Mutations in a nanobody designed against a Nostoc MobA/VirD2-like nuclease domain-containing protein

Target sequence: MIQCSVKDENITQTKIIKLINNYHQKGQLISSHQVNSKNAHSIISSFEEQFILRPRVKVHGLHRQIVIDKIEIEINAKNYGELIKHHVNLIGFEQQQYVAYLLPSQRVNIHIIFNRATGSQGNLIDISFPQYSMWNSEYKVKLSYEAIINEYYRAEKQQLEYRRDIERKIRRLIEYSEKVTNYDLQLDNAINRINQILRKMA

Starting nanobody (VHH): EVQLVESGGGLVQPGGSLTLSCAASGFTFSSYSMAWYRQAPGKKRELVAGIAPNGFIKYMDSVKGRFTISRDNAKNSVYLQMNSLRAEDTAVYYCAAELVLGNRGPYWGQGTLVTVSS

Backbone model:
């Protein structure tokens, strides 16, 4: 069972821009939604398009940090991206604009920046979690980790079954080859025995 | 429509035991993590113990080994067995239901008072 922690911070537009510039330089973008992810500038521009819809709002985002301490199976950046996508869906933020970065660290250190504004009208939703519900957010990270691990084992099982099917087919071809060889040996033995008899008559 | 009804609170001497119960209705019980929180006068509400639908359990450090949380999905109920009670355990204890899929804040019960005093 993995050990993990979750920390949340409500952030301003200015902080969103600073964090994206910093994390894009120092880390790896592993998941995103409703952004042009070509570079940090295009990501920031995508966020700013939503900020314009609510220009008087100062707190425009949620910064979630996820740290995972114990890893039983090494997961690459692609699989951490899938974990974050699963997690975002579990917490009900699948419609929100976000970026997620994996930062270099001894532990798995993931930072998600969500935009509170969504849709063409810039509707603001409450994306803050109460502090005392953080244990349940940690549980949801564990669920997402388990979902990714189960998919890994399912894929490995399918590959093993495919290998076993190929082995059965090869074995049947070998058995057929052995039958043909044995038939040829029996024929040769019969021919040799007839020739032996004919020489004695000769 | 959602109802959480706590019971089992009372006055108990240090070292004593109590069992708190919370009966839930108005939602699909297996879709929620259940938890006990407590709040002493002048202090912030804090998690005591939580139990997820799949059996994951978390306790605050000060109650590990003394308190046991459990749930009965057939009875839509969650329980907190409190043993070796101390004066610092005195608080109003609240049952909470916390959605697993989604971003909805906890549903809360009305609370039950536990007083640990000589």
């Amino acid at each position: 069972m993995i050990q993990c922690s979750v920390k949340d911070e409500n952030i301003t537009q200015t902080k969103i821009i600073k964090l994206i510039n910093n994390y894009h330089q120092k880390g790896q973008l592993i998941s995103s939604h409703q952004v042009n992810s070509k570079n940090a500038h295009s990501i920031i521009s995508s966020f700013e398009e939503q900020f314009i819809l609510r220009p008087r709002v100062k707190v425009h985002g949620l910064h979630r940090q996820i740290v995972i301490d114990k890893i039983e199976i090494e997961i690459n950046a692609k699989n951490y991206g899938e974990l974050i996508k699963h997690h975002v869906n579990l917490i009900g933020f699948e419609q929100q604009q976000y970026v997620a970065y994996l930062l270099p660290s001894q532990r798995v250190n993931i930072h998600i920046i969500f935009n509170r504004a969504t849709g063409s009208q810039g509707n603001l939703i409450d994306i803050s979690f109460p502090q005392y519900s953080m244990w349940n957010s940690e549980y949801k990270v564990k669920l997402s980790y388990e979902a990714i691990i189960n998919e890994y084992y399912r894929a490995e099982k399918q590959q093993l079954e495919y290998r076993r099917d190929i082995e059965r087919k090869i074995r049947r071809l070998i058995e057929y080859s052995e039958k043909v060889t044995n038939y040829d040996l029996q024929l040769d033995n019969a021919i040799n025995r007839i020739n032996q008899i004919l020489r004695k008559m000769a | 429509e959602v109802q959480l009804v706590e019971s089992g609170g009372g006055l108990v001497q240090p070292g004593g035991s109590l069992t708190l119960s919370c009966a839930a209705s108005g939602f699909t019980f297996s879709s929620y993590s259940m938890a006990w929180y407590r709040q002493a006068p002048g202090k912030k509400r804090e998690l005591v113990a939580g139990i997820a639908p799949n059996g994951f359990i978390k306790y605050m450090d000060s109650v590990k080994g003394r308190f046991t949380i459990s749930r009965d999905n057939a009875k839509n109920s969650v329980y907190l067995q409190m043993n070796s009670l101390r004066a610092e355990d005195t608080a109003v204890y609240y049952c909470a239901a916390e959605l697993v899929l989604g971003n909805r804040g906890p549903y809360w019960g009305q609370g039950t008072l536990v007083t640990v005093s000589s």

The site on this Nostoc MobA/VirD2-like protein centres on a helix bearing target Trp135, Asn136, Glu138, Tyr139, Lys140 and Lys142. All three binder CDRs and part of the framework surround target Trp135, while CDR2 covers target Tyr139. The framework also meets target Tyr132, and CDR3 reaches target Leu90, Phe93 and Phe129.

Numbering is sequential along each chain, with no antibody scheme. Mutations are always in the binder, and each mutant is compared with its parent, the best design so far. All structures and outcomes here are model predictions, untested by experiment.

Asn54Trp is predicted to impair binding severely. In the parent, this CDR2 asparagine rests against target Tyr139 and hydrogen-bonds to it. The mutant cannot be placed reliably on the target, perhaps because an indole is too large for this position.

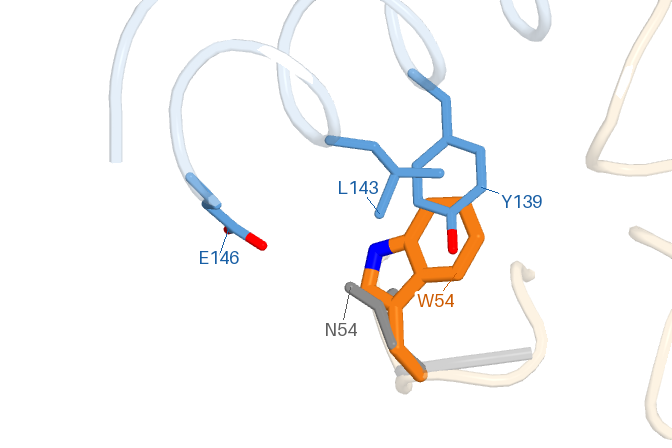
Asn54Trp overlaid on the parent's pose near target Tyr139 and Leu143, with the old side chain gray, the new one orange and target residues blue. Dashes in these pictures mark polar contacts in a single prediction; only those that persist from model to model count as bonds in the text.

Ile51Arg/Lys58Ser is expected to reduce affinity. In CDR2, position 51 only grazes target Trp135 with either side chain. Binder Ser58 still touches that tryptophan but lacks the lysine's salt bridge to target Glu138, a plausible cause, although the arginine may also contribute.

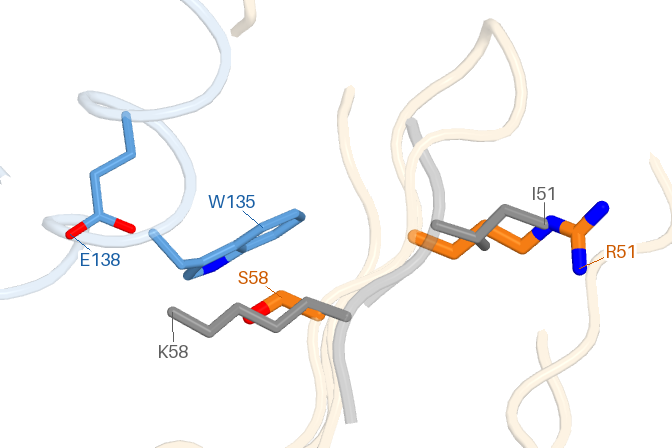
Ile51Arg/Lys58Ser with target Trp135 and Glu138.

With Gly50Arg/Pro53Ala, the modelled interaction gets much weaker. In the parent's CDR2, Gly50 lies at the edge of target Trp135 and Pro53 leans on target Tyr139. No dependable complex emerges, and this pair alone cannot distinguish added bulk from loss of the rigid proline.

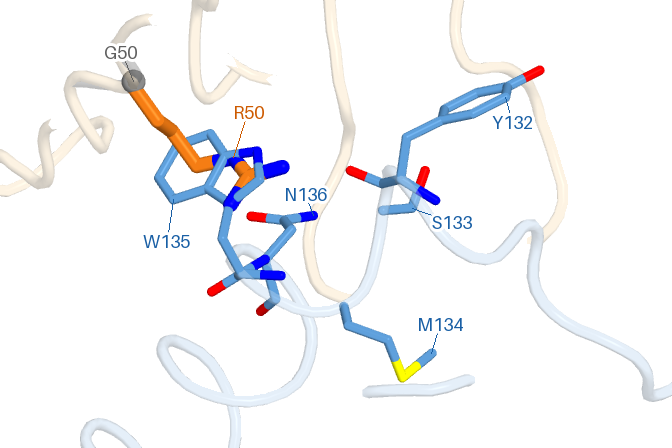
Gly50Arg superimposed on the parent's pose, beside target Tyr132, Trp135 and Asn136.

Gly50Lys/Glu98Lys/Pro106Glu is far less likely to bind, by the model. The parent's CDR3 Glu98 hydrogen-bonds to target Trp135, while its Pro106 only brushes target Tyr132 and Ser133. Lysine cannot accept that bond, and two new positive charges near the tryptophan may be unwelcome, but the mutant's placement is uncertain and no single mutation can be blamed.

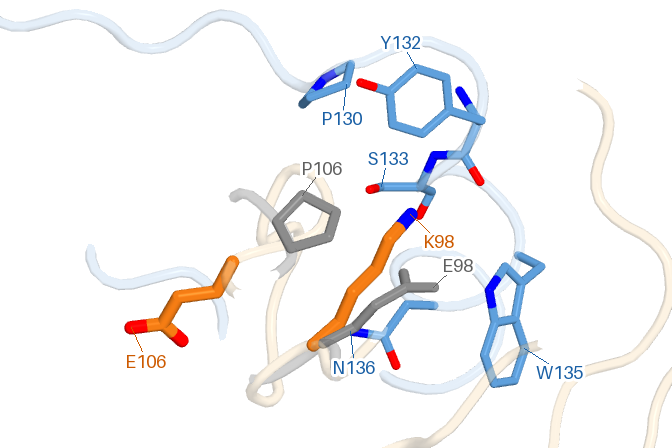
Glu98Lys/Pro106Glu overlaid on the parent's pose, with target Tyr132, Ser133 and Trp135.

Gly50Arg alone is predicted to bind far worse. It again gives no reliable complex, so the earlier loss does not require Pro53Ala. Binder Gly50 probably leaves room for target Trp135 that a long side chain would take up.

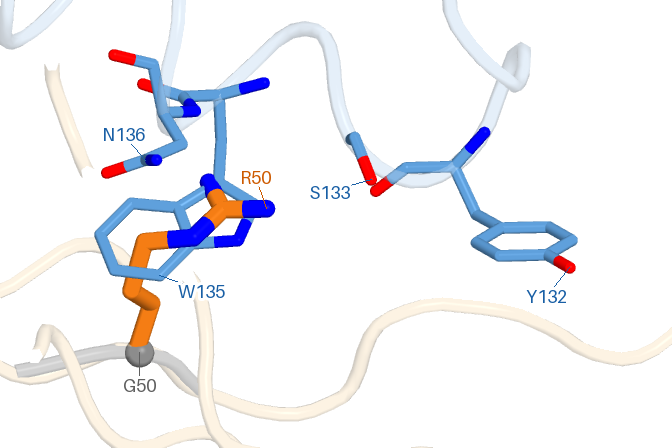
Gly50Arg set on the parent's pose, near target Ser133, Trp135 and Asn136.

Asn54Leu/Lys58Trp/Glu98Ser is expected to reduce affinity sharply. It replaces the binder's polar partners for target Tyr139, Glu138 and Trp135, respectively. The model settles on no clear arrangement, and the individual costs cannot be separated.

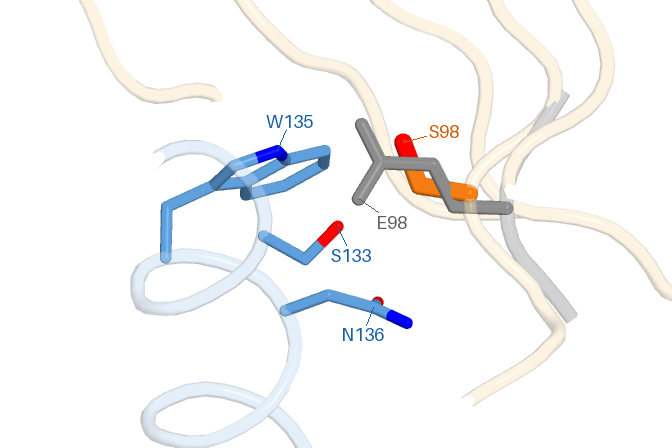
Glu98Ser overlaid on the parent's pose, with target Ser133, Trp135 and Asn136.

Glu98Ile makes the modelled interaction much weaker. The binder's glutamate lies against target Trp135 and Asn136 and can accept a hydrogen bond from the indole NH, which isoleucine cannot. The new contacts are uncertain, but the result suggests that this spot needs a polar partner.

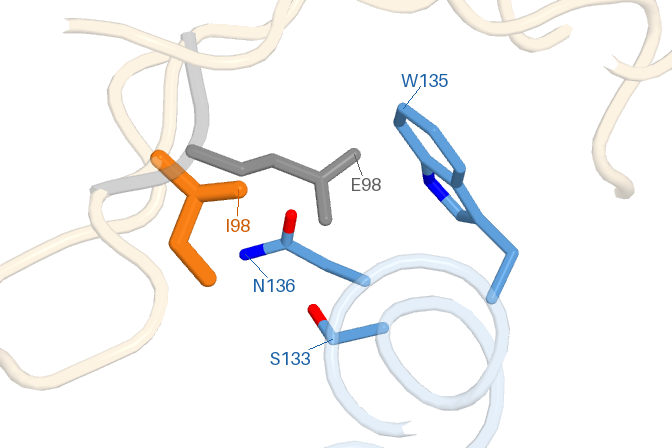
Glu98Ile superimposed on the parent's pose, beside target Ser133, Trp135 and Asn136.

Ala35Lys/Leu101Ile is predicted to impair binding greatly. In the parent, CDR1 Ala35 sits against target Trp135 and CDR3 Leu101 against target Leu90. A long, charged lysine crowding the tryptophan seems the likelier problem, though neither mutation is isolated and the mutant has no trustworthy structure.

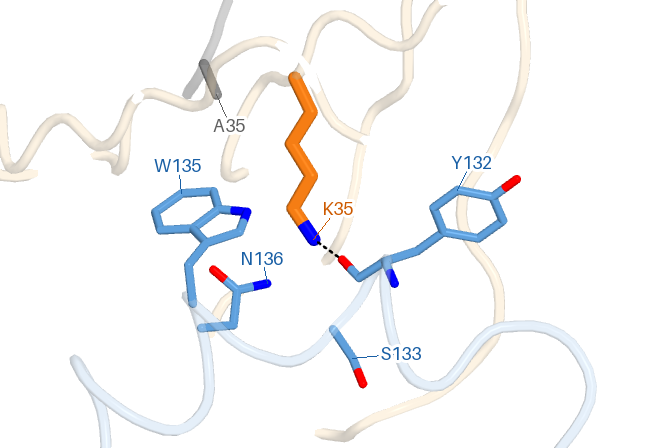
Ala35Lys with target Tyr132, Ser133, Trp135 and Asn136.

Leu101Arg is predicted to improve binding and is carried forward. The arginine keeps the contact with target Leu90, presumably through its aliphatic stem, while binder Asn54 loses its hydrogen bond to target Tyr139. These contacts do not explain the gain.

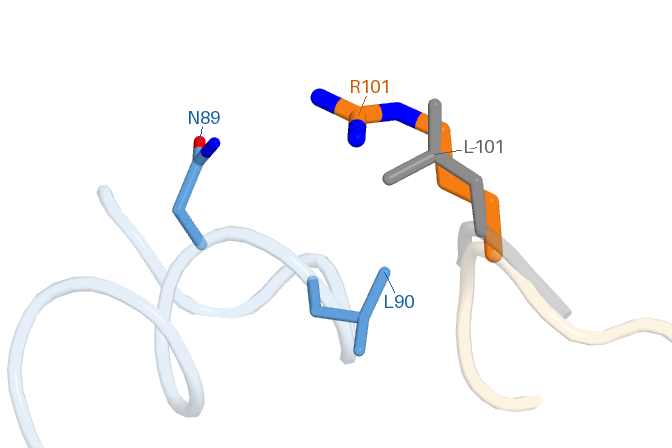
Leu101Arg beside target Asn89 and Leu90.

Glu98Asn/Val100Ile is predicted to bind worse than this new parent. Binder Ile100 preserves the valine's contacts with target Tyr139 and Lys140. The shorter, neutral Asn98 loses the glutamate's hydrogen bonds to target Ser133 and Trp135, the more likely cause. Binder Phe56 also leaves target Lys142, and binder Leu99 loses its backbone bond to target Asn136.

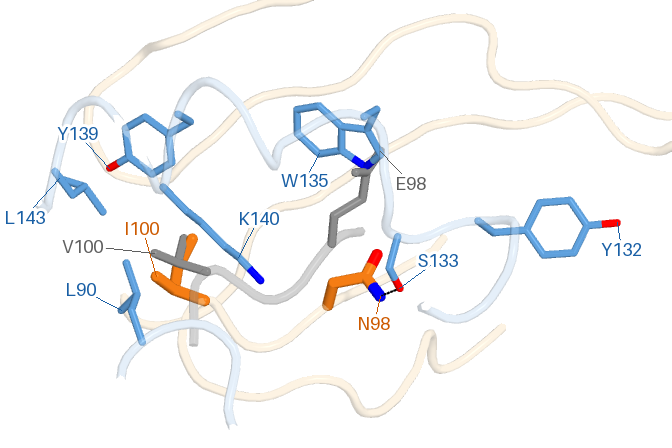
Glu98Asn/Val100Ile with target Ser133, Trp135, Tyr139 and Lys140.

Ser33Thr/Val100Phe/Gly105Asp is much less likely to bind, by the model. The parent's CDR1 Ser33 touches target Trp135 and hydrogen-bonds to target Asn136, its Val100 meets target Tyr139, and its Gly105 skims target Pro130. Every replacement is larger, so crowding is possible, but no reliable complex is available to show it.

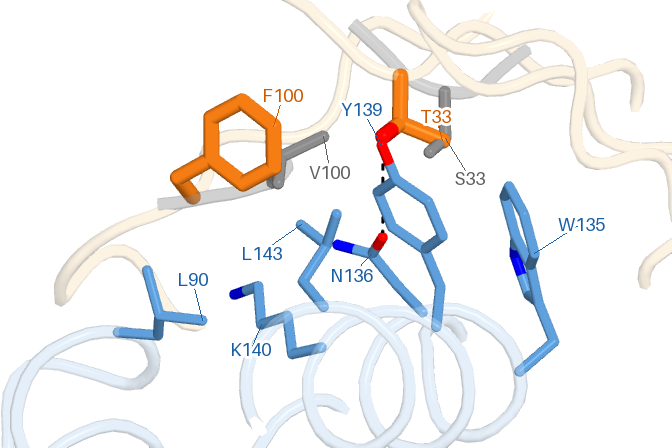
Ser33Thr/Val100Phe with target Trp135, Asn136, Tyr139 and Lys140.

Asn54Asp/Phe56Tyr is expected to enhance affinity, and both CDR2 mutations join the parent. Binder Asp54 restores the hydrogen bond to target Tyr139 with a good acceptor about the size of asparagine. Binder Tyr56 retains the ring's contacts with target Trp135, Tyr139 and Lys142 and adds a hydrogen bond to that lysine, presumably through its hydroxyl. Either mutation or both may supply the gain.

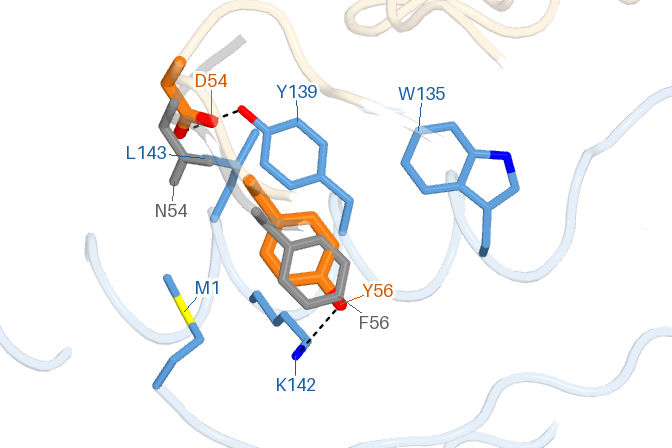
Asn54Asp/Phe56Tyr with target Trp135, Tyr139 and Lys142.

With Tyr56Gly, the modelled interaction gets weaker. Glycine keeps none of the tyrosine's contacts, and binder Asp54 loses its bond to target Tyr139. The ring appears both to cover the target helix and to steady its neighbour.

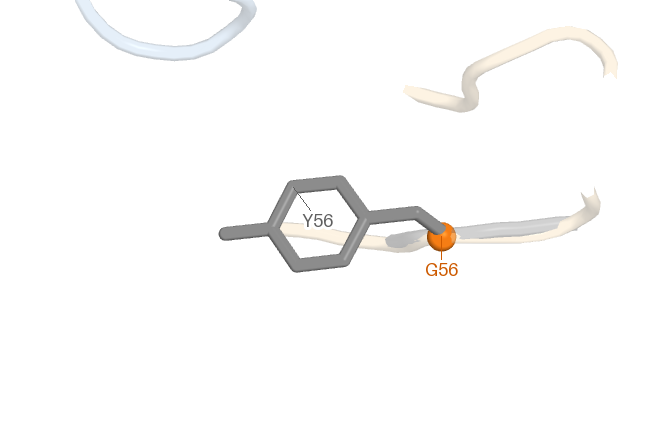
Tyr56Gly with the parent overlaid on the mutant's pose and no target residue near enough to draw.

Met34Ile/Asp54Tyr is predicted to impair binding. CDR1 position 34 has only marginal contact with target Trp135 before and after. Binder Tyr54 hardly reaches target Tyr139 and loses the aspartate's hydrogen bond, while binder Tyr56 loses its bond to target Lys142. Together with Asn54Trp, this suggests that large rings fit position 54 poorly.

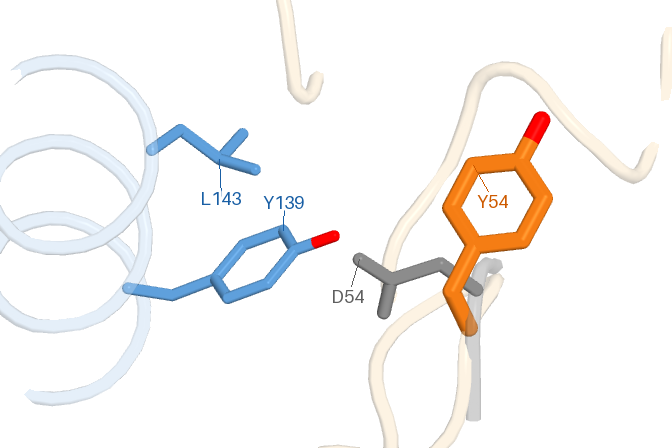
Asp54Tyr beside target Tyr139 and Leu143.

Leu99Ala/Asn103Tyr/Gly105Pro is predicted to bind better, and all three CDR3 mutations are kept. Binder Tyr103 retains the asparagine's backbone bond to target Ile91 and contact with target Phe93. It adds packing against target Leu62, Ile127 and Phe129 and hydrogen bonds to target Asp8 and Gln131, a mixed surface that suits a ring with a polar tip. Binder Pro105 gains contact with target Phe129, and binder Ala99 keeps the backbone bonds to target Asn136 and Lys140. Target Ser133 trades its bond to binder Glu98 for contact with binder Tyr37. The new tyrosine offers the most visible explanation, but its share is not isolated.

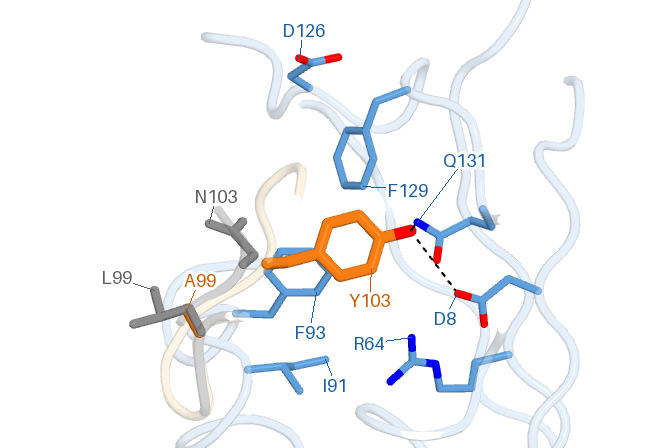
Leu99Ala/Asn103Tyr with target Asp8, Ile91, Phe93, Phe129 and Gln131.

Ile51Tyr/Ala52Phe is expected to reduce affinity greatly. In CDR2, Tyr51 makes no lasting contact, while Phe52 keeps the alanine's contact with target Tyr139 and adds target Trp135. Binder Tyr56 loses its hold on both, suggesting that the new ring displaces it. Binder Tyr37 also exchanges contact with target Ser133 for a bond to the backbone of target Tyr132.

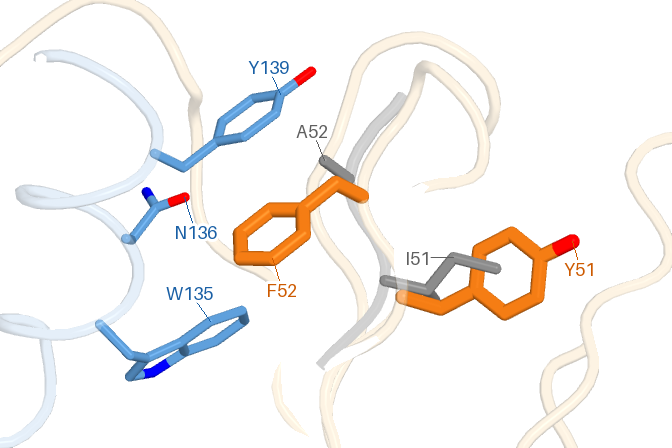
Ile51Tyr/Ala52Phe with target Trp135, Asn136 and Tyr139.

The best design overall carries Asn54Asp/Phe56Tyr/Leu99Ala/Leu101Arg/Asn103Tyr/Gly105Pro. It is predicted to bind far better than the starting nanobody, and its interface is modelled with confidence.

Final sequence: EVQLVESGGGLVQPGGSLTLSCAASGFTFSSYSMAWYRQAPGKKRELVAGIAPDGYIKYMDSVKGRFTISRDNAKNSVYLQMNSLRAEDTAVYYCAAEAVRGYRPPYWGQGTLVTVSS

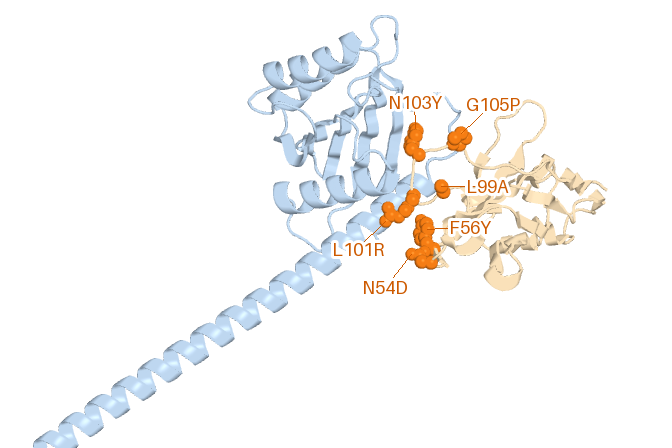
The final complex, with the target pale blue, the binder pale orange and side chains that differ from the start as orange spheres.

The predictions favor a binder that leaves room for target Trp135 and gives it a polar partner. That means keeping Gly50 and Glu98, and probably the small Ser33 and Ala35. Along target Glu138, Tyr139 and Lys142, they favor binder Lys58 for the salt bridge, a compact acceptor such as Asp54, and an aromatic Tyr56 with a small Ala52 beside it.

In CDR3, the favored design keeps backbone bonds from binder positions 99, 100, 102 and 103, and combines Ala99 with Tyr103 and Pro105, which cover the patch around target Phe129. Binder Arg101 is also preferred, though it has no steady target contact in the final complex. The predictions argue against long, positive side chains at binder position 50, large rings at 54, removing the ring at 56 and replacing Glu98. Added bulk at 35 or 52 also looks unfavorable, although that evidence comes only from combined mutations.